# Fitting a nanobody to an acyl carrier protein

A protein surface that mixes greasy side chains with polar and charged ones poses an awkward problem. A binder has to cover the hydrophobic parts without stranding the polar groups away from water. The target here, a putative acyl carrier protein from Mycobacteriales, presents such a surface across its helices and adjoining loops.

Target sequence: METLSPQFDARIRSVLDKLGKMPVAASDIDSASDLYDSGLTSHSSVNVMIGLEDEFDIEFPDSMLQKSTFASIDAISAAVSQLAG

Starting nanobody: EVQLVESGGGLVQPGGSLRLSCAASRFDIEDSWMYWVRQAPGKGLEWVSEIEQYNGDTKYPDSVKGRFTISRDNAKNTLYLQMNSLRPEDTAVYYCAALLIVYIGGREDFNIYRGQGTLVTVSS

Folding the sequences together gives this model.
């Protein structure tokens, strides 16, 4: 799967910085790294989900409302690309 | 299966009030984080309020603080949103949402559930 444009990556990282409540800056997290290992929690994932829906003007379907969808920047990028396309 | 069913939406004039309800089934709302989110026409979802599992602490964004109140009745397994001083920009479909945390073999997992929504229209 081809990496999404830098525009999506930067916007996703911005949402994570605002709402992820992680101890590290999103710019310091590799896009394939597990976000839960970087400090993302189940509660902050809900806030990130809502922030992504607002940022990209999308709605995650029920099938994506699970832990794995938010597991990495790459996973978020894939989900957003599918919904925003 | 988990269900969240919203009700109480309708047409209301600016300055009016509405109370939304969200009936939950197949889980106890006290055991989860509960949320109200809304989607204005042509826009993404916006967080409107949350109530913390167990302790019941509440939070609101500045756009609704002082006008909206989230509450729950654990005996009826029902979440509420009292909306006062309504404005045209509050027009949206309002969704109830839940964060359910489960442990499978000692590992934490979670799912997020949303209801079907109830339409609130604030218009003269």
């Amino acid at each position: 799967m081809e990496t999404l444009s830098p525009q999506f990556d930067a916007r996703i990282r911005s949402v994570l910085d605002k709402l992820g409540k992680m101890p590290v800056a999103a710019s310091d997290i590799d896009s394939a790294s597990d976000l839960y290992d970087s400090g993302l929690t189940s509660h902050s994932s809900v806030n990130v989900m809502i922030g992504l829906e607002d940022e990209f003007d999308i709605e995650f379907p029920d099938s994506m409302l699970q832990k794995s969808t938010f597991a990495s920047i790459d996973a978020i990028s894939a989900a957003v690309s599918q919904l925003a396309g | 299966e988990v269900q969240l069913v919203e009700s109480g939406g309708g047409l209301v004039q600016p300055g009016g009030s509405l109370r939304l309800s969200c009936a939950a089934s197949r889980f106890d709302i006290e055991d989860s984080w509960m949320y109200w989110v809304r989607q204005a026409p042509g826009k993404g979802l916006e967080w409107v309020s949350e109530i913390e599992q167990y302790n019941g602490d509440t939070k609101y964004p500045d756009s609704v603080k002082g006008r909206f109140t989230i509450s729950r009745d654990n005996a009826k397994n029902t979440l509420y949103l009292q909306m006062n001083s309504l404005r045209p920009e509050d027009t949206a479909v309002y969704y109830c949402a839940a964060l359910l945390i489960v442990y499978i073999g000692g590992r934490e997992d979670f799912n997020i559930y949303r209801g079907q929504g109830t339409l609130v229209t604030v218009s003269s």

Every structure and outcome below comes from computation, and none has been measured at the bench. Residues are numbered sequentially along each chain, without an antibody numbering scheme.

In the starting model, the binder's CDR1 loop meets target H43 and V46. Its CDR3 loop spreads over target Y36, S42, S45, V46, M49, L65 and K67, while its framework reaches target I50, E53 and F60. Each variant is built from the best design so far, the incumbent, and compared with it.

## 1. I29V

Up, down or flat: how does I29V affect predicted binding?

Result: Flat. Neither isoleucine nor the shorter valine makes lasting contact with the target from this CDR1 position. The starting design remains the incumbent.

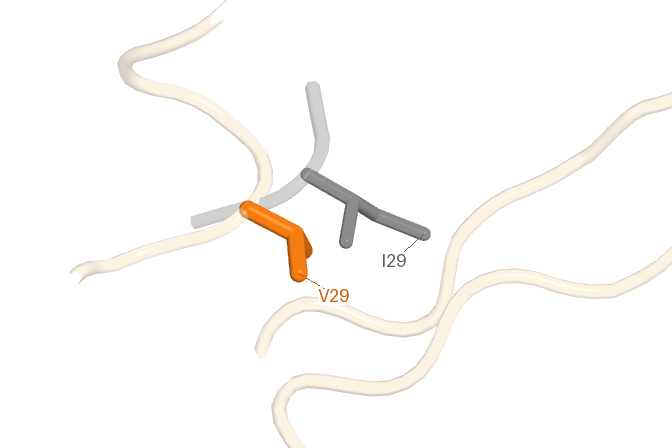
I29V has no target residue near enough to draw; close-ups show the old side chain in gray, the new one in orange and target residues in blue. In every panel, a dashed line is a polar contact in that particular model; some don't hold up in repeat predictions, and the text doesn't count them.

## 2. R107P

What does R107P do to the modelled strength of the complex?

Result: Weakens it. Neither residue holds onto the target from this CDR3 position, but elsewhere binder V37 loses target I50, and binder I101 loses target S42. Proline restricts the backbone, so it may reshape the loop and shift how the nanobody sits.

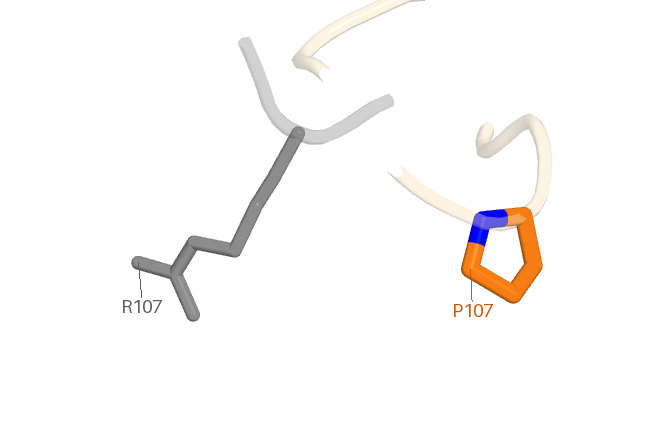
R107P, with the old binder laid onto the new pose and no target residue near enough to draw.

## 3. W33Y/E52S

How does W33Y/E52S alter the way the binder recognises the target?

Result: Predicted recognition worsens. In CDR1, W33 rests against target H43, whereas the smaller tyrosine only grazes it. Position 52 in CDR2 has no stable contact either way. Reduced ring packing is a plausible cause, though the edits are not tested separately.

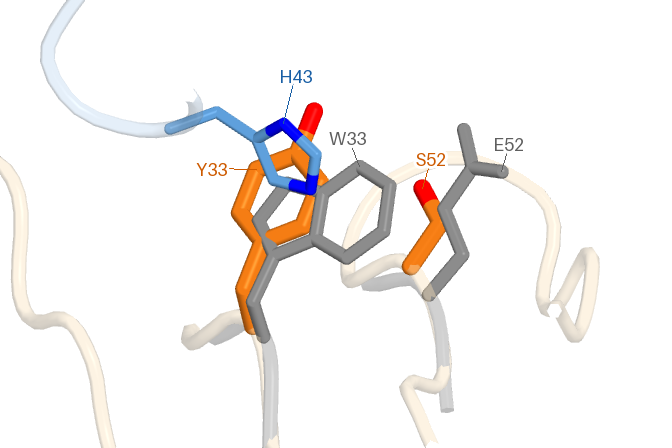
W33Y/E52S with target H43.

## 4. Y35P

Y35P would impair recognition of the target. True?

Result: True, recognition is predicted to suffer. Binder Y35 hydrogen-bonds to target H43 and lies against H43 and V46, and proline does none of this. The wider interface rearranges too: binder W33 gains target V46, for example, while binder I112 loses target M49. The new contacts apparently fail to compensate.

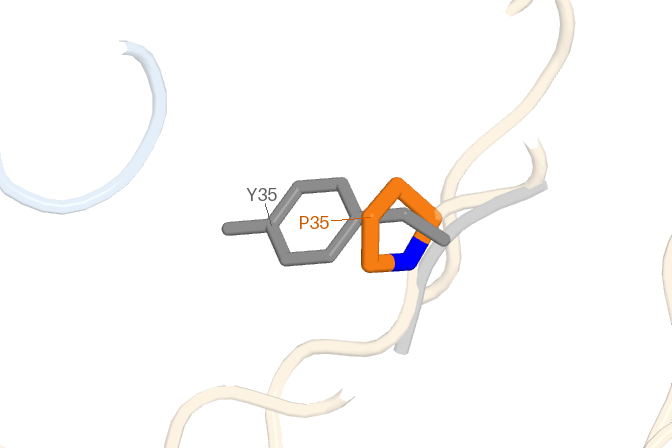
Y35P, with the old binder laid onto the new pose and no target residue within drawing range.

## 5. I101H/F110I

Would I101H/F110I give a stronger or weaker binder?

Result: Much weaker, by prediction. In the incumbent's CDR3, I101 touches target S42, and the F110 ring nestles among target Y36, S42, S45 and K67. The variant cannot be placed reliably, so its contacts are unknown. Losing the ring, adding a polar histidine, or both could be responsible.

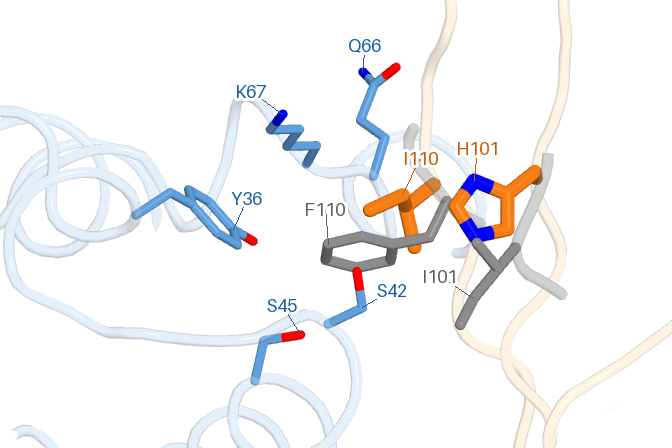
I101H/F110I with target Y36, S42, S45, Q66 and K67.

## 6. D28T

Is binding to the target enhanced by D28T?

Result: No, computed binding is essentially unaltered. The edit removes a negative charge from CDR1, at a position that engages the target neither before nor after. It is not kept.

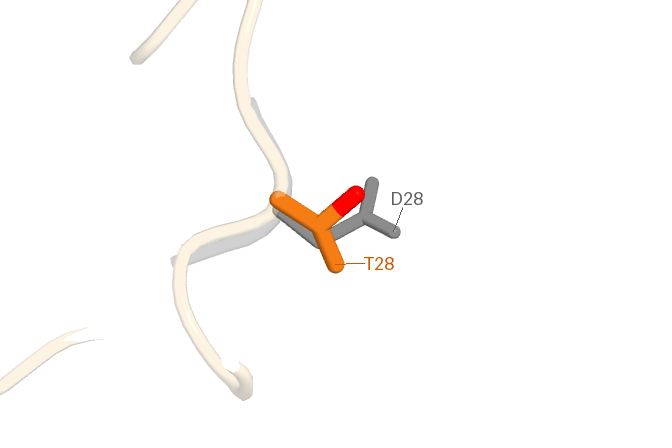
D28T, with no target residue close enough to show.

## 7. W33Y/Y35N

Does W33Y/Y35N send predicted binding up or down, or leave it flat?

Result: Down. Both edits shrink CDR1 side chains that sit against target H43, and Y35 also supplies a hydrogen bond to it and covers target V46. Asparagine may be too short for that job, but the variant's pose is too uncertain to say.

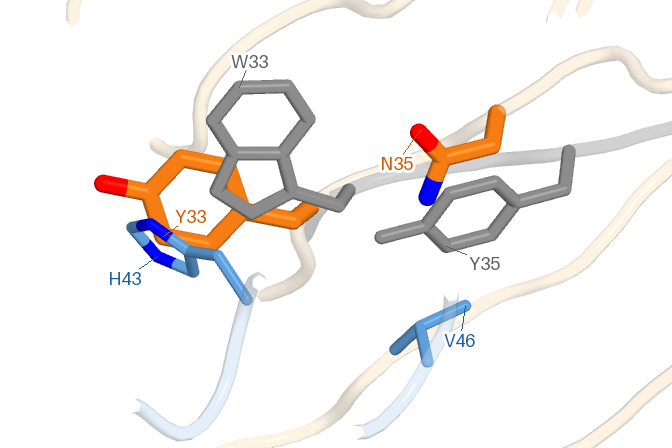
W33Y/Y35N with target H43 and V46.

## 8. L99F

What does L99F do to the strength of the complex?

Result: Weakens it greatly in the model. Binder L99, in CDR3, fits against target S42 and V46. With phenylalanine, no dependable pose emerges. Both residues are hydrophobic, which suggests a problem of shape: a rigid ring may not fit where leucine meets the helix.

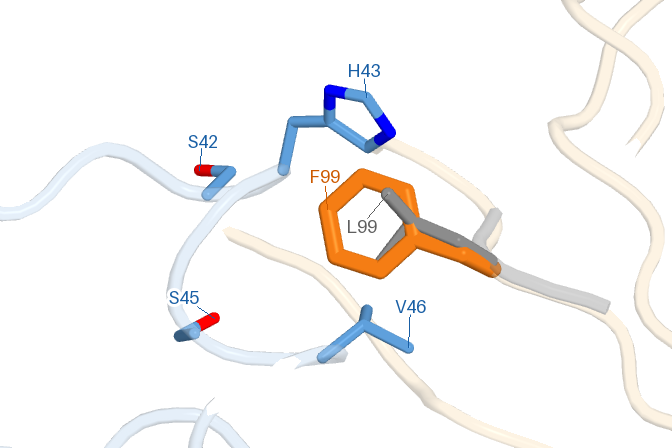
L99F with target S42, H43, S45 and V46.

## 9. L100V/F110W

How does L100V/F110W change recognition of the target?

Result: Predicted recognition is about the same. Binder W110 keeps the phenylalanine's partners, extends to target Q66 and F70, and forms a backbone hydrogen bond with target K67. Binder position 100 stays out of steady contact. A broader footprint brings no net gain, so the starting design is still the incumbent.

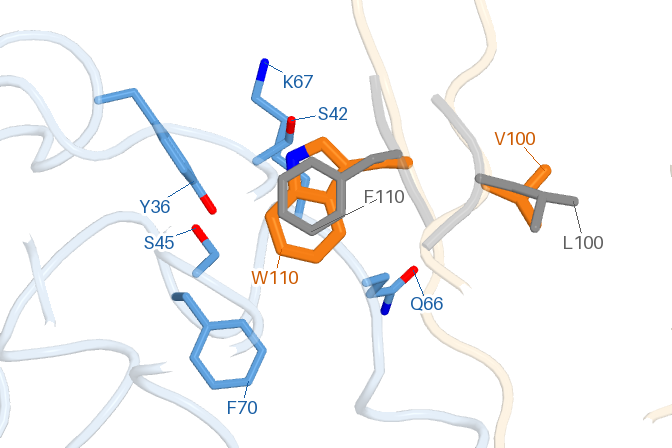
L100V/F110W with target Y36, S42, S45, Q66, K67 and F70.

## 10. L100I/I101V

With L100I/I101V, would you call the binder stronger or weaker?

Result: Stronger in the prediction, and this variant becomes the incumbent. The contacts do not explain why. Binder position 100 still has no lasting partner, and V101 only brushes target S42, where I101 packed against it. The pair may help CDR3 settle, but neither edit can take the credit alone.

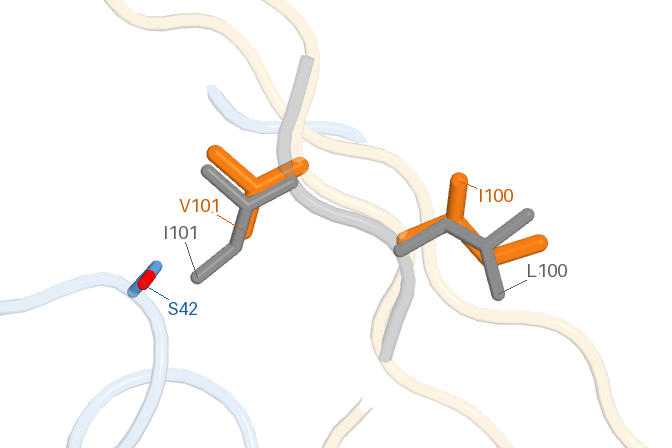
L100I/I101V with target S42.

## 11. F110W

Does F110W enhance binding in this new background?

Result: No, predicted binding is diminished. Both rings lie against target Y36, S42, S45 and K67, but the incumbent's F110 now has a backbone hydrogen bond with K67 that W110 lacks. Binder K59 also comes near target K21, another positive charge. Tryptophan did form that bond in variant 9, so its fit seems to depend on the surrounding loop.

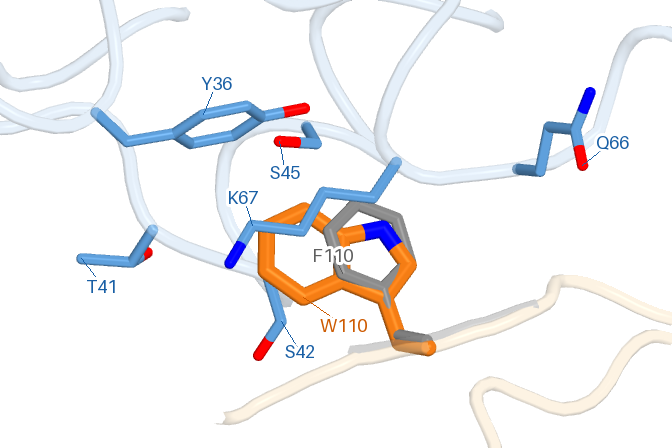
F110W with target Y36, T41, S42, S45, Q66 and K67.

## 12. F110S

True or false: would F110S impair recognition?

Result: True, modelled recognition is severely impaired. Serine keeps the backbone hydrogen bond with target K67 but gives up all the ring's packing, and binder K59 again approaches target K21. The backbone bond appears insufficient without a substantial side chain covering this patch.

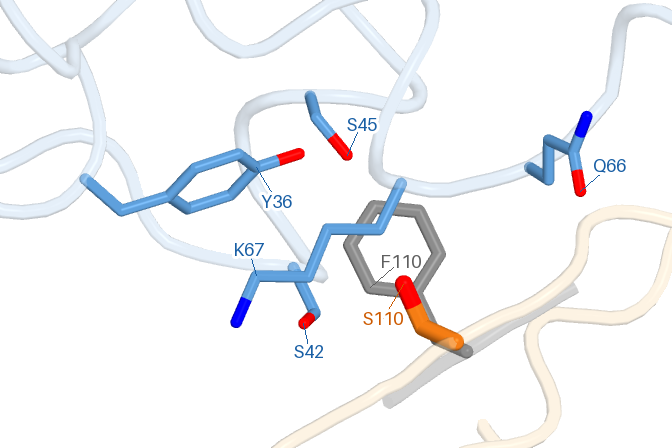
F110S with target Y36, S42, S45, Q66 and K67.

## 13. I112W

Up, down or flat: where does I112W take predicted binding?

Result: Far down. In CDR3, I112 sits against the hydrophobic target residues V46 and M49, while its backbone hydrogen-bonds to that of target L65. The tryptophan variant yields no trustworthy pose. Its bulk may prevent the close approach that this backbone pairing requires.

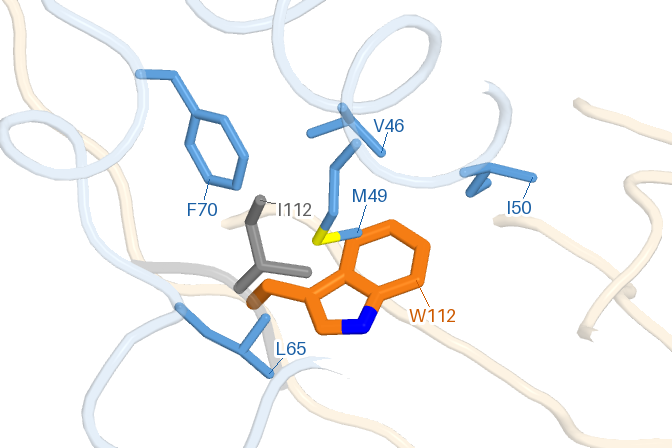
I112W with target V46, M49, I50, L65 and F70.

## 14. E50N

What does E50N do to the computed strength of the complex?

Result: Strengthens it, and the edit joins the incumbent. Binder E50, in CDR2, hydrogen-bonds to target H43, while the shorter, neutral asparagine hardly reaches it. Giving up a hydrogen bond can pay: pulling a charged carboxylate away from water is costly, and here the bond may not cover that cost.

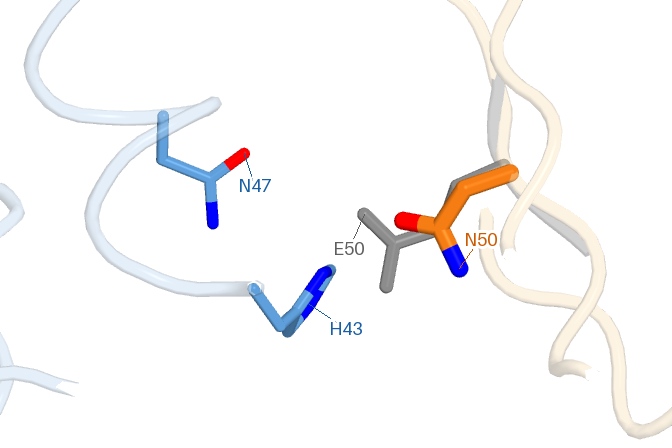
E50N with target H43 and N47.

## 15. N50E/N55S

How does N50E/N55S alter the binder's recognition of the target?

Result: Recognition worsens in the model. Glutamate returns along with its hydrogen bond to target H43, while binder position 55 has no persistent contact in either form. This agrees with variant 14, although N55S could also contribute. The incumbent keeps N50.

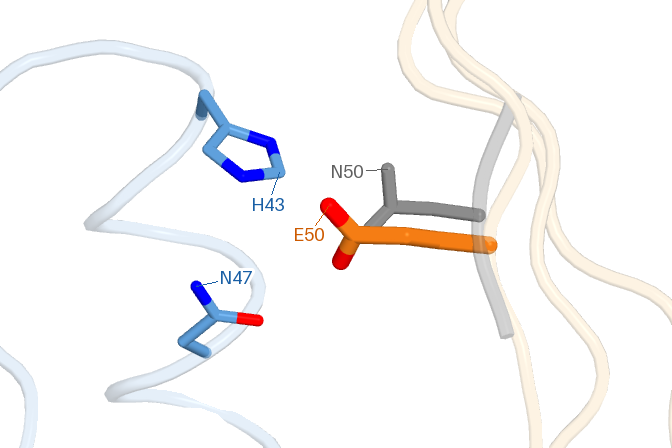
N50E with target H43 and N47.

## 16. R107I

R107I would impair recognition of the target. Is that true?

Result: Not true; recognition is predicted to improve, and the edit is carried forward. In the incumbent, binder R107 lies near target K67, positive beside positive. Isoleucine makes no steady contact, so relief of repulsion is the likely benefit, even though binder E108 loses a hydrogen bond to target S42. Proline also removed this charge in variant 2, but in an earlier background and with a backbone constraint.

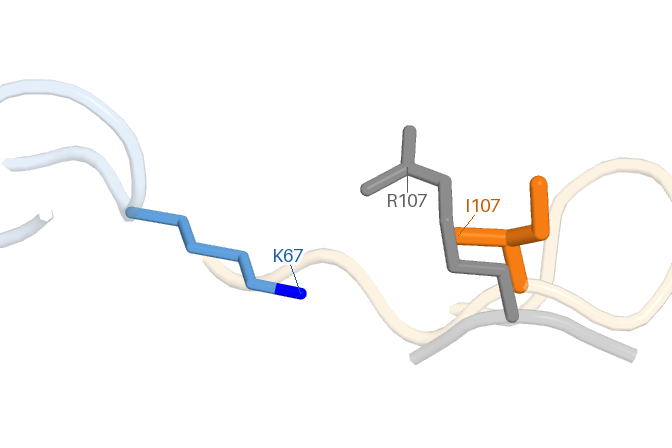
R107I with target K67.

## 17. Y35F

If Y35F were made, would the binder be stronger or weaker?

Result: Weaker, as modelled. Phenylalanine is tyrosine without the hydroxyl. It still touches target V46 but loses both the hydrogen bond and the packing with target H43. So small an edit points to the hydroxyl as a useful part of the interface, and Y35 stays.

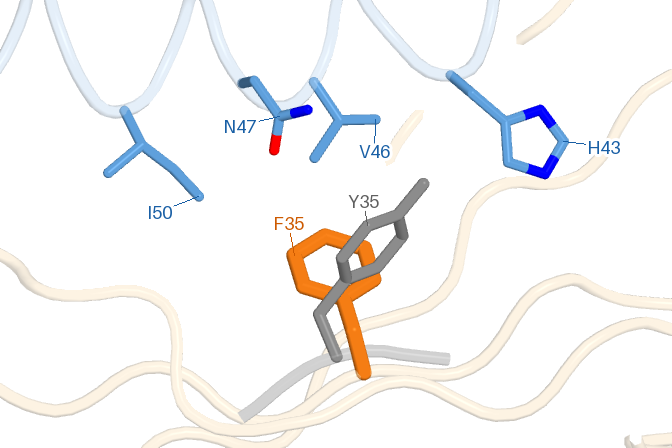
Y35F with target H43, V46, N47 and I50.

## 18. N50Q/N111W

Is binding enhanced by the N50Q/N111W variant?

Result: No, predicted binding is sharply diminished. Binder Q50 reaches target H43 with a hydrogen bond. In CDR3, W111 leans on target Q66, where asparagine only skimmed L65 and Q66. These added contacts do not explain the loss. Glutamine, like glutamate, might crowd H43, or tryptophan might disturb the loop, but their effects cannot be separated.

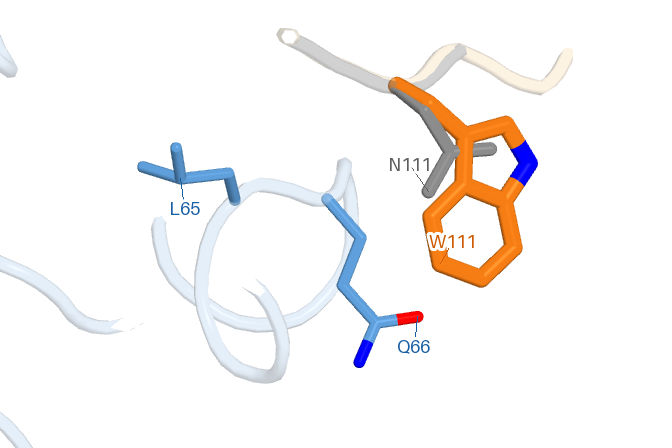
N111W with target L65 and Q66.

## What this target wants from a binder

The best design is variant 16, which carries E50N/L100I/I101V/R107I. It is predicted to bind far better than the start, with a confidently modelled interface.

Final sequence: EVQLVESGGGLVQPGGSLRLSCAASRFDIEDSWMYWVRQAPGKGLEWVSNIEQYNGDTKYPDSVKGRFTISRDNAKNTLYLQMNSLRPEDTAVYYCAALIVVYIGGIEDFNIYRGQGTLVTVSS

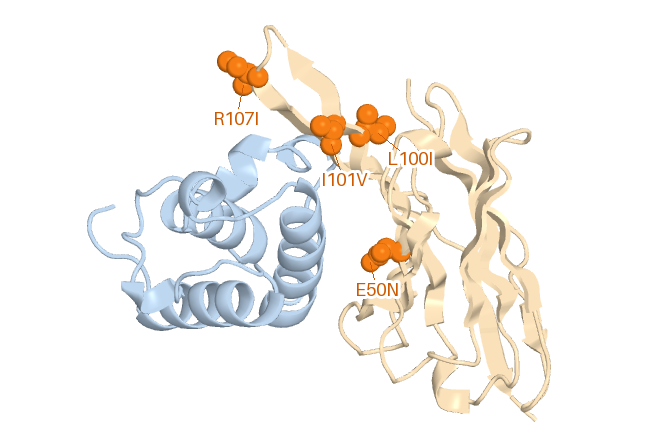
The whole final complex, with the target in pale blue, the binder in pale orange and side chains that differ from the start as orange spheres.

The predictions favor aromatic side chains around target H43: tryptophan at binder position 33, and tyrosine, complete with its hydroxyl, at 35. Nearby, at binder position 50, a short, neutral asparagine does better than a hydrogen-bonding glutamate.

In CDR3, they favor hydrophobic residues of matching size. Binder L99 covers target S42, H43 and V46, binder F110 fills the patch around target Y36, and binder I112 lies on target V46, M49 and L65. Backbone hydrogen bonds tie this loop to target L65 and K67. Binder I100 and V101 are favored as a pair, despite little direct contact.

The framework completes the modelled interface. Binder V37 meets target I50, binder L45 meets target E53, and binder R114 forms a salt bridge with E53 and a hydrogen bond to the backbone of target F60. No variant tests these positions.

The predictions argue against larger rings at binder positions 99 and 112, a small side chain at 110, proline at 35 or 107, and a positive charge beside target K67. Extra contacts alone are a poor guide here: the favored designs keep the central packing residues and adjust their neighbours.